Biochemist: What is the starting design, and how does it sit?

Structural biologist: It's a 92-residue minibinder against a C-type lectin domain-containing protein from Percomorphaceae. Every structure and binding outcome here is computed, not measured.

Biochemist: The target reads: MRVTSRFYSANISSRSWLKCCLLGCVLVPEVLKIGEVADGWRESLRYCRGENLDLVSMPSAQLGAQISRKVFEAKDDSLQEVWIGMRRSSQTGAWYWLNKAPVNDTNWKEGEPGMVDDGQCAIMSLENEDFGWSDEDCCKAARPVCYSDPILLPL

And the starting binder: QSYEVFNIPSEEERRELIRVLTELIAYLRREGSLDPEKAKRFVSERADPNSTVGRLLIAMVERARSPEILIKAAETLRKAAASGPGPVVILN

This is the structural model for those sequences.
Amino acid sequence: MRVTSRFYSANISSRSWLKCCLLGCVLVPEVLKIGEVADGWRESLRYCRGENLDLVSMPSAQLGAQISRKVFEAKDDSLQEVWIGMRRSSQTGAWYWLNKAPVNDTNWKEGEPGMVDDGQCAIMSLENEDFGWSDEDCCKAARPVCYSDPILLPL
Amino acid sequence: QSYEVFNIPSEEERRELIRVLTELIAYLRREGSLDPEKAKRFVSERADPNSTVGRLLIAMVERARSPEILIKAAETLRKAAASGPGPVVILN
């Protein structure tokens, strides 16, 4: 029996692993998928959800760095930026993750986010290994990063 | 601590897994209880017990503490398998 190096997420705490070692459980590993079609943010969200995934949320610096690295290493050379699962509320002006995690550990490019009159969606740069975010017109065509956290299911 | 790893890389194997998981969920709901030997026979009649899918499902049936837990695990795994390939690890 062989584990491909598909992914072993750091999302799972050592305490959860200890429970699994003692009680038995199923680990459903994380899923990361870069969509092939460039489309607007909302269409990209629909694509991810049609795959039973979501546009990626990266609420912690550690998780964000790991996911961004995996995307960077999996991309083709032409891919310069990707949609992520972060939006600006038109009602409050605040940025939020689709998974509703707090917005604390951010990775905005210098000078970002800016002031934009039309809808605000977050895009991540793959041009360098900073993986900085910027606000972008939600109608811009870009490829999505779809993601699902790993799940531990006690049996 | 020993672990069993089930790598389900092919689209065909994922479709089979989804199908048999759907049948297993319905079976468990009808039974209302979990008899491991009866449930293993149910799975073995629907998936080759020597295949990756068959071995995974038998391992889940053998380890689950209740039909409700097994149903929840099966529903979650079915959703994950629909999303694309990925290994499934059973920790024991």

Structural biologist: The binder's last strand pairs with the target's strand through backbone hydrogen bonds, Val89 to target Leu27 and Leu91 to target Cys25. Its fourth helix lies against target Val28, Asn52, Ile151 and Leu153, while binder Arg65 and Ile69 meet the target's terminal Leu155. Each trial edits the binder and is compared with the reference, the best design so far.

Biochemist: Will the target be bound less tightly after Y3E/A80L?

Structural biologist: No, more tightly, as predicted, so this becomes the reference. In the fourth helix, Ala80 touches only target Val28, whereas Leu80 also reaches Ile151, plausibly filling hydrophobic space. On the first strand, Glu3 gives up tyrosine's packing against target Cys21. The pose shifts too, so neither edit can take sole credit.

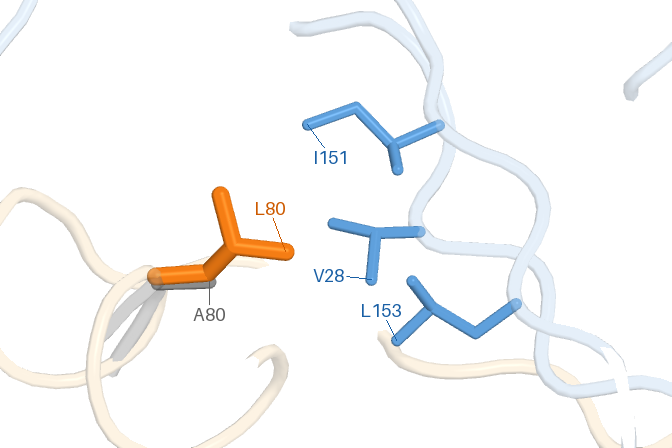
A80L near target Val28, Ile151 and Leu153, with the old binder laid onto the new pose, the old side chain gray, the new orange and target residues blue. Here and below, any dashes link polar atoms that lie close in one sampled model; a bond that most other predictions lack is treated as absent in the text.

Biochemist: Does E3Y/P87Y improve binding, or is it a liability?

Structural biologist: It's a major predicted liability, leaving no reliable pose. Glu3 has no steady contact to lose, and Pro87, on the last strand, only grazes target Val28. Those contacts don't explain the result.

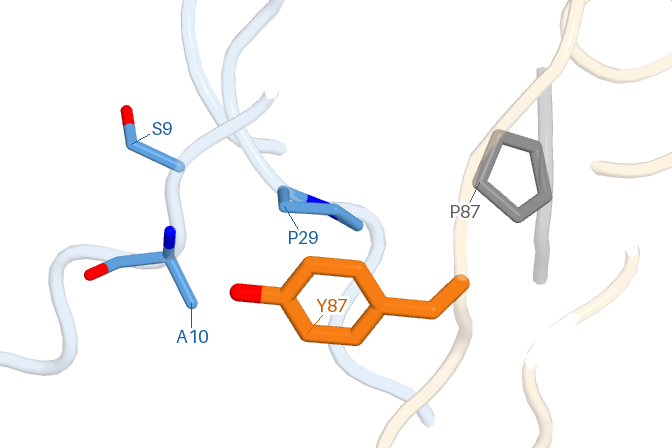
P87Y with target Ser9, Ala10 and Pro29.

Biochemist: Does A64V/L91V weaken or strengthen the association?

Structural biologist: It greatly weakens the modelled association, and the binder's placement becomes uncertain. Loop residue Ala64 scarcely meets target Leu155, while Leu91 rests against target Cys25. Valine may be too short at 91, or too bulky at 64.

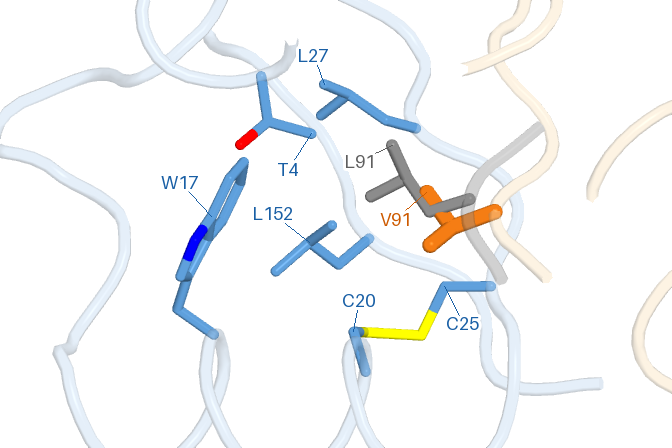
L91V, overlaid on the reference pose, near target Trp17, Cys25 and Leu27.

Biochemist: I'd welcome your opinion on whether R65N/L77F pushes affinity up or down.

Structural biologist: Far down in the prediction, with no dependable pose. Arg65, in a loop, lies against target Leu23 and Leu155, and the shorter asparagine may not cover them. Leu77 hardly touches the target, though phenylalanine could disturb the fourth helix's packing.

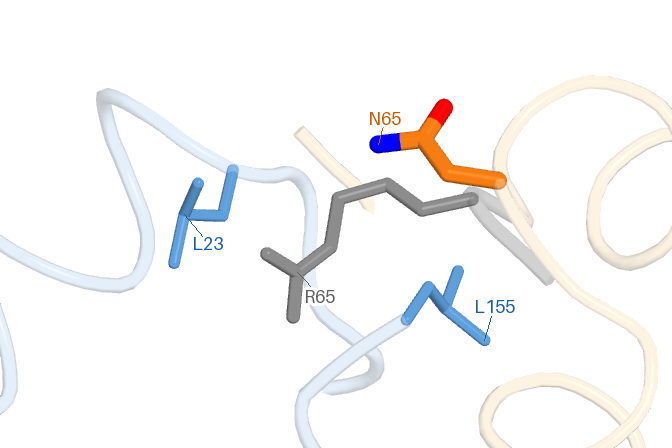
R65N, overlaid on the reference pose, beside target Leu23 and Leu155.

Biochemist: Characterise the binding outcome of P87K/I90F.

Structural biologist: Severely impaired binding is predicted, without a settled pose. Both strand residues make only glancing contact beforehand, Pro87 with target Val28 and Ile90 with target Cys25 and Val26. An aromatic ring at 90 might crowd the paired strands, but that's inference.

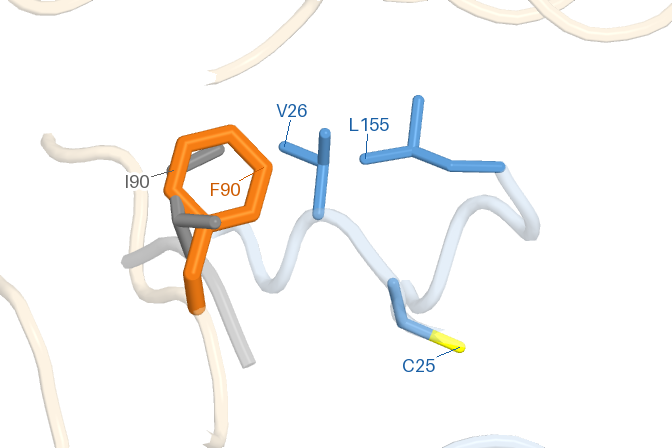
I90F, overlaid on the reference pose, near target Cys25, Val26 and Leu155.

Biochemist: Will the target be held less tightly after I69F/V89D?

Structural biologist: Yes, far less tightly by prediction, and no trustworthy pose emerges. Ile69, in the fourth helix, leans on target Leu155, and Val89 brushes target Val26 and Leu27. Aspartate favors strands poorly and would bring charge to a greasy surface, while phenylalanine may crowd Leu155.

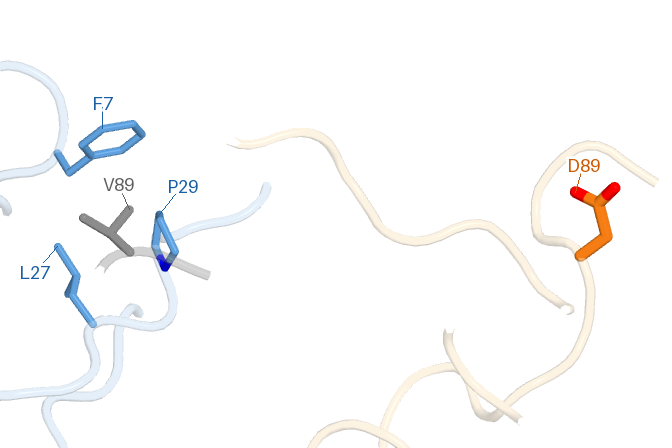
V89D, overlaid on the reference pose, near target Phe7, Leu27 and Pro29.

Biochemist: Is R65H/P85A an improvement or a liability?

Structural biologist: A large predicted improvement, and the new reference. His65 keeps arginine's packing against target Leu23 and Leu155 and its backbone bond to Leu155, then adds a side-chain hydrogen bond to that residue's backbone. Its ring seems suited to both jobs. Loop residue 85 stays peripheral as alanine, though removing proline may relax the backbone. Binder Asn92 also gains a bond to target Leu22's backbone.

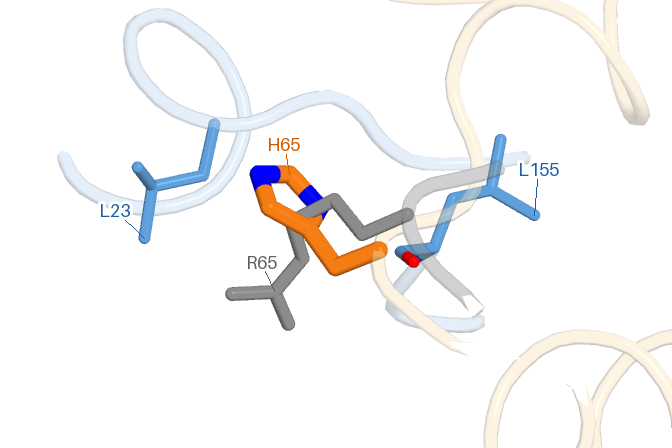
R65H beside target Leu23 and Leu155.

Biochemist: Does S83N/P87K weaken or strengthen the association?

Structural biologist: It sharply weakens the computed association, leaving the pose unresolved. Ser83, in the fourth helix, hydrogen-bonds through its backbone to target Asn52, and Pro87 skims target Leu27 through Pro29. Asparagine might distort that helix end, but the edits can't be separated.

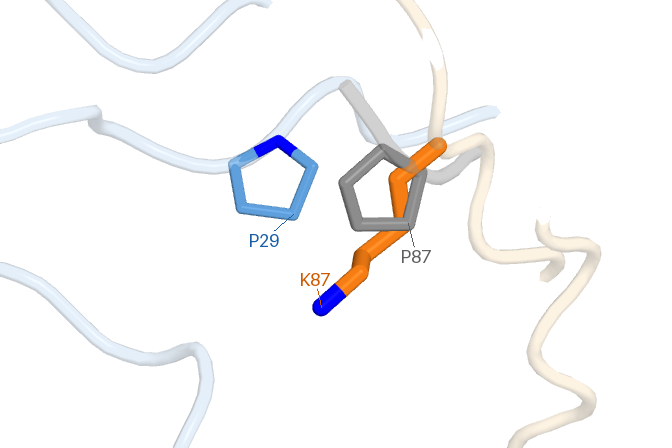
P87K, overlaid on the reference pose, near target Pro29.

Biochemist: Would you say R63A/S83G moves affinity up or down?

Structural biologist: Predicted affinity goes far down, with no convincing placement. Arg63, in the third helix, only grazes target Leu23 and Leu155. Glycine could still make Ser83's backbone bond to target Asn52, though its flexibility may loosen the helix.

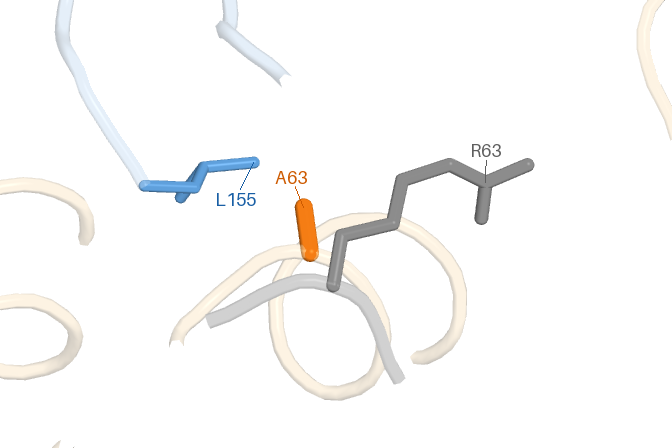
R63A, overlaid on the reference pose, near target Leu155.

Biochemist: How would you characterise binding after L80T/L91W?

Structural biologist: Heavily impaired, according to the prediction. Thr80 keeps target Val28 but loses Ile151. Trp91 retains leucine's contacts with target Trp17, Leu27 and Cys25 and adds Ser5, yet binder Asn92 loses its bond to target Leu22. Perhaps threonine underfills one site while tryptophan overfills the other.

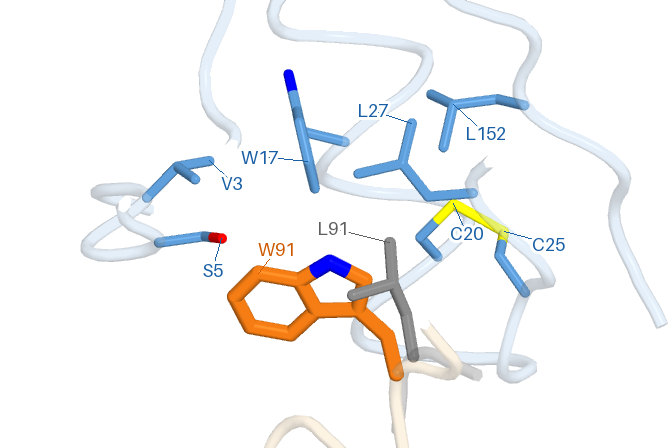
L91W among target Ser5, Trp17, Cys25 and Leu27.

Biochemist: Will binding be less tight after I69V/P87R?

Structural biologist: Yes, it's expected to be much less tight, with no credible pose. Valine trims the Ile69 side chain that meets target Leu155, and arginine puts a long, charged group where Pro87 hardly touches the target. Either could be responsible.

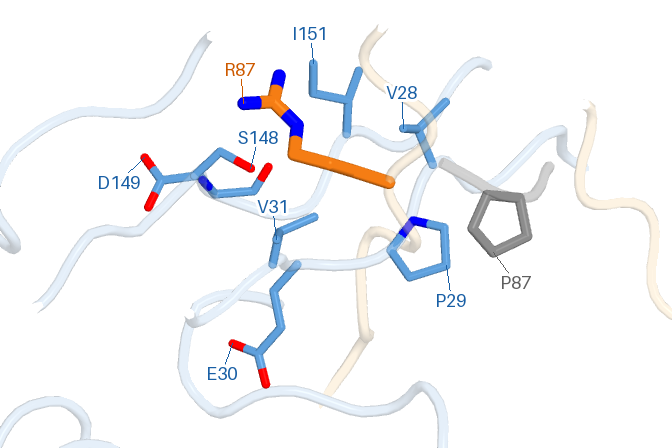
P87R, overlaid on the reference pose, near target Pro29, Glu30 and Asp149.

Biochemist: Does E3N/I90T help binding, or is it a liability?

Structural biologist: It's a serious liability in the model, and the pose becomes unreliable. In the current reference, Glu3 hydrogen-bonds to target Ser5 and contacts Phe7, while Ile90 rests on target Val26. Asparagine may fall short of Ser5, and threonine offers Val26 less hydrophobic surface.

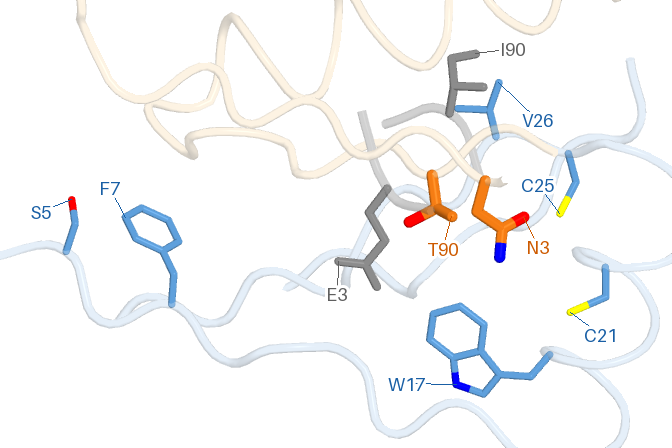
I90T and E3N with target Ser5, Phe7 and Val26.

Biochemist: Does I69T/N92Q weaken or strengthen the association?

Structural biologist: It strengthens the predicted association and becomes the reference. Thr69 still touches target Leu155 and adds a hydrogen bond to its backbone, which isoleucine, valine and phenylalanine side chains cannot make. At the binder's terminus, Gln92 surrenders asparagine's bond to target Leu22 and its packing on Leu23. Meanwhile, binder His65 gains a bond to Leu23's backbone. The new bonds plausibly outweigh the losses.

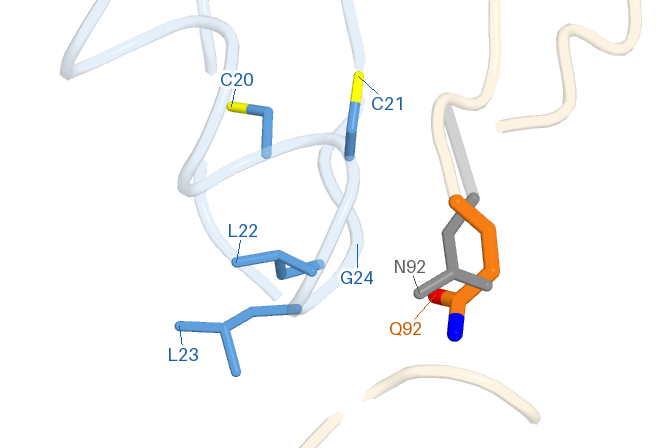
N92Q near target Cys21, Leu22 and Leu23.

Biochemist: What's your view of T76S/P87K: affinity up or down?

Structural biologist: Up, as computed, so both edits carry forward. Ser76, in the fourth helix, touches target Leu153 as threonine does, and Lys87 meets target Pro29 as proline does. The contacts don't explain the gain. P87K also appears in two earlier losses, so its partner edits or the background evidently matter.

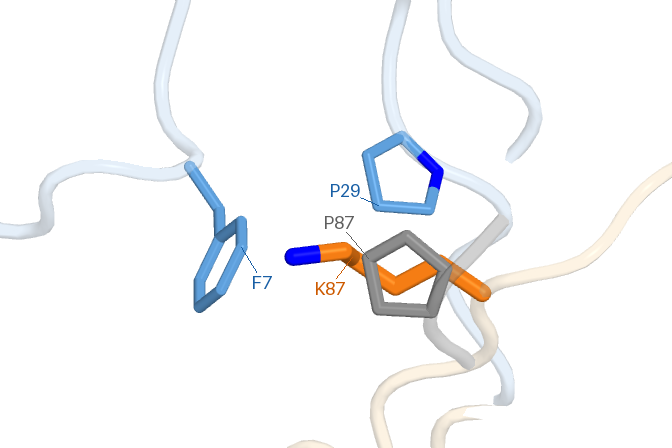
P87K near target Phe7 and Pro29.

Biochemist: Characterise the outcome of E3Q/H65Y.

Structural biologist: Impaired binding is predicted. Gln3 touches target Val3 instead of bonding to Ser5. Tyr65 keeps the packing against target Leu23 and the backbone pairing with Leu155, but loses histidine's bond to Leu23's backbone. Binder Ala64 gains contact with target Leu155, while Val89 loses target Pro29. The two missing hydrogen bonds are a likely cost.

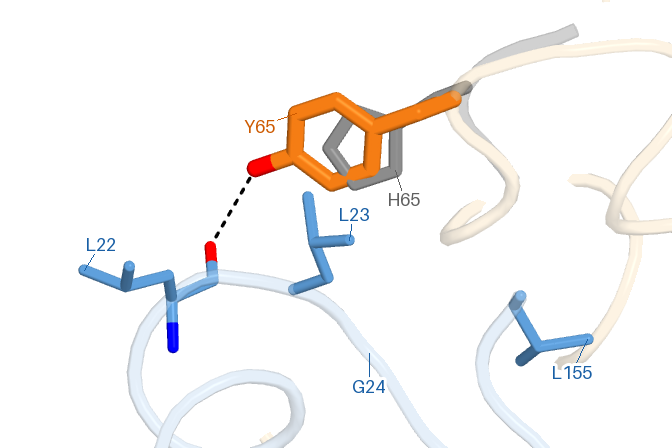
H65Y beside target Leu23 and Leu155.

Biochemist: Will the target be bound less tightly after A85Y/L91M?

Structural biologist: Yes, less tightly in the prediction. Where alanine merely grazes target Val28, Tyr85 presses against it and hydrogen-bonds to target Ser148. Met91 keeps leucine's contacts and adds packing against target Cys20 and Cys25. Added contacts don't account for a loss, though methionine's flexibility might contribute.

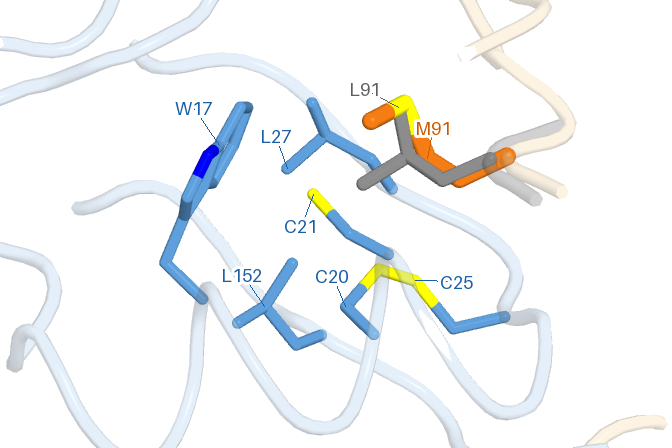
L91M among target Trp17, Cys20, Cys25 and Leu27.

Biochemist: Does S83T/Q92A improve binding, or is it a liability?

Structural biologist: Neither; it's predicted to be about neutral, and the reference stands. Thr83 preserves serine's packing and backbone bond with target Asn52. Ala92, like glutamine, only brushes target Cys20, Cys21 and Gly24, suggesting that side chain contributes little.

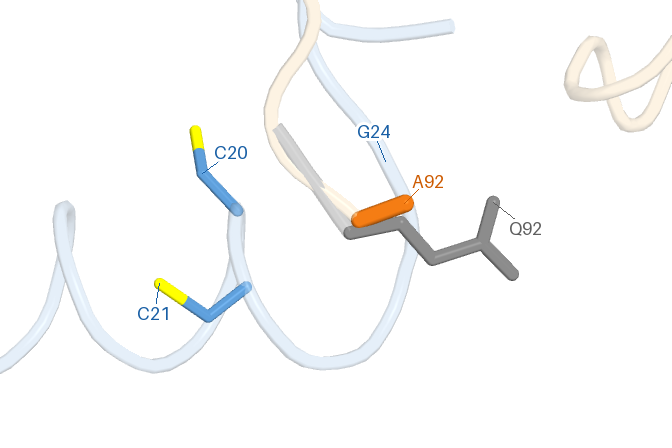
Q92A near target Cys20, Cys21 and Gly24.

Biochemist: Which design is best overall?

Structural biologist: The one carrying Y3E/R65H/I69T/T76S/A80L/P85A/P87K/N92Q. Its predicted binding is far better than the starting design's, with a confidently modelled interface.

Its sequence is: QSEEVFNIPSEEERRELIRVLTELIAYLRREGSLDPEKAKRFVSERADPNSTVGRLLIAMVERAHSPETLIKAAESLRKLAASGAGKVVILQ

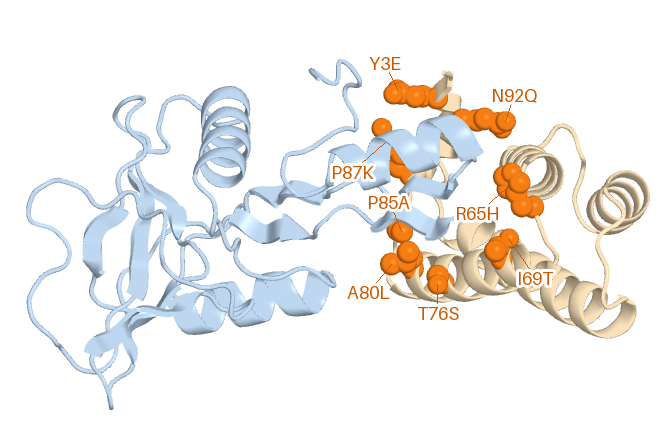
The final complex, with the target pale blue, the binder pale orange and side chains that differ from the start as orange spheres.

Biochemist: So what does this target want from a binder?

Structural biologist: The predictions favor a hydrophobic strand paired with target Cys25 through Leu27. Binder Val89 covers target Phe7, Leu27 and Pro29, Ile90 meets target Val26, and Leu91 sits against target Trp17 and Leu27. Binder Leu80 bridges target Val28 and Ile151.

Around that core, they favor well-placed hydrogen-bonding groups: binder His65 and Thr69 for the backbone of target Leu23 and Leu155, and Glu3 for target Ser5. Serine or threonine suits binder position 83, and 92 appears tolerant.

Since edits come in pairs, individual blame is tentative. Still, the predictions argue against charged, polar or aromatic replacements at binder positions 89 and 90, departing from leucine at 91, shrinking Leu80, and putting asparagine or glycine at 83. They also disfavor side chains at 3, 65 and 69 that forgo those hydrogen bonds.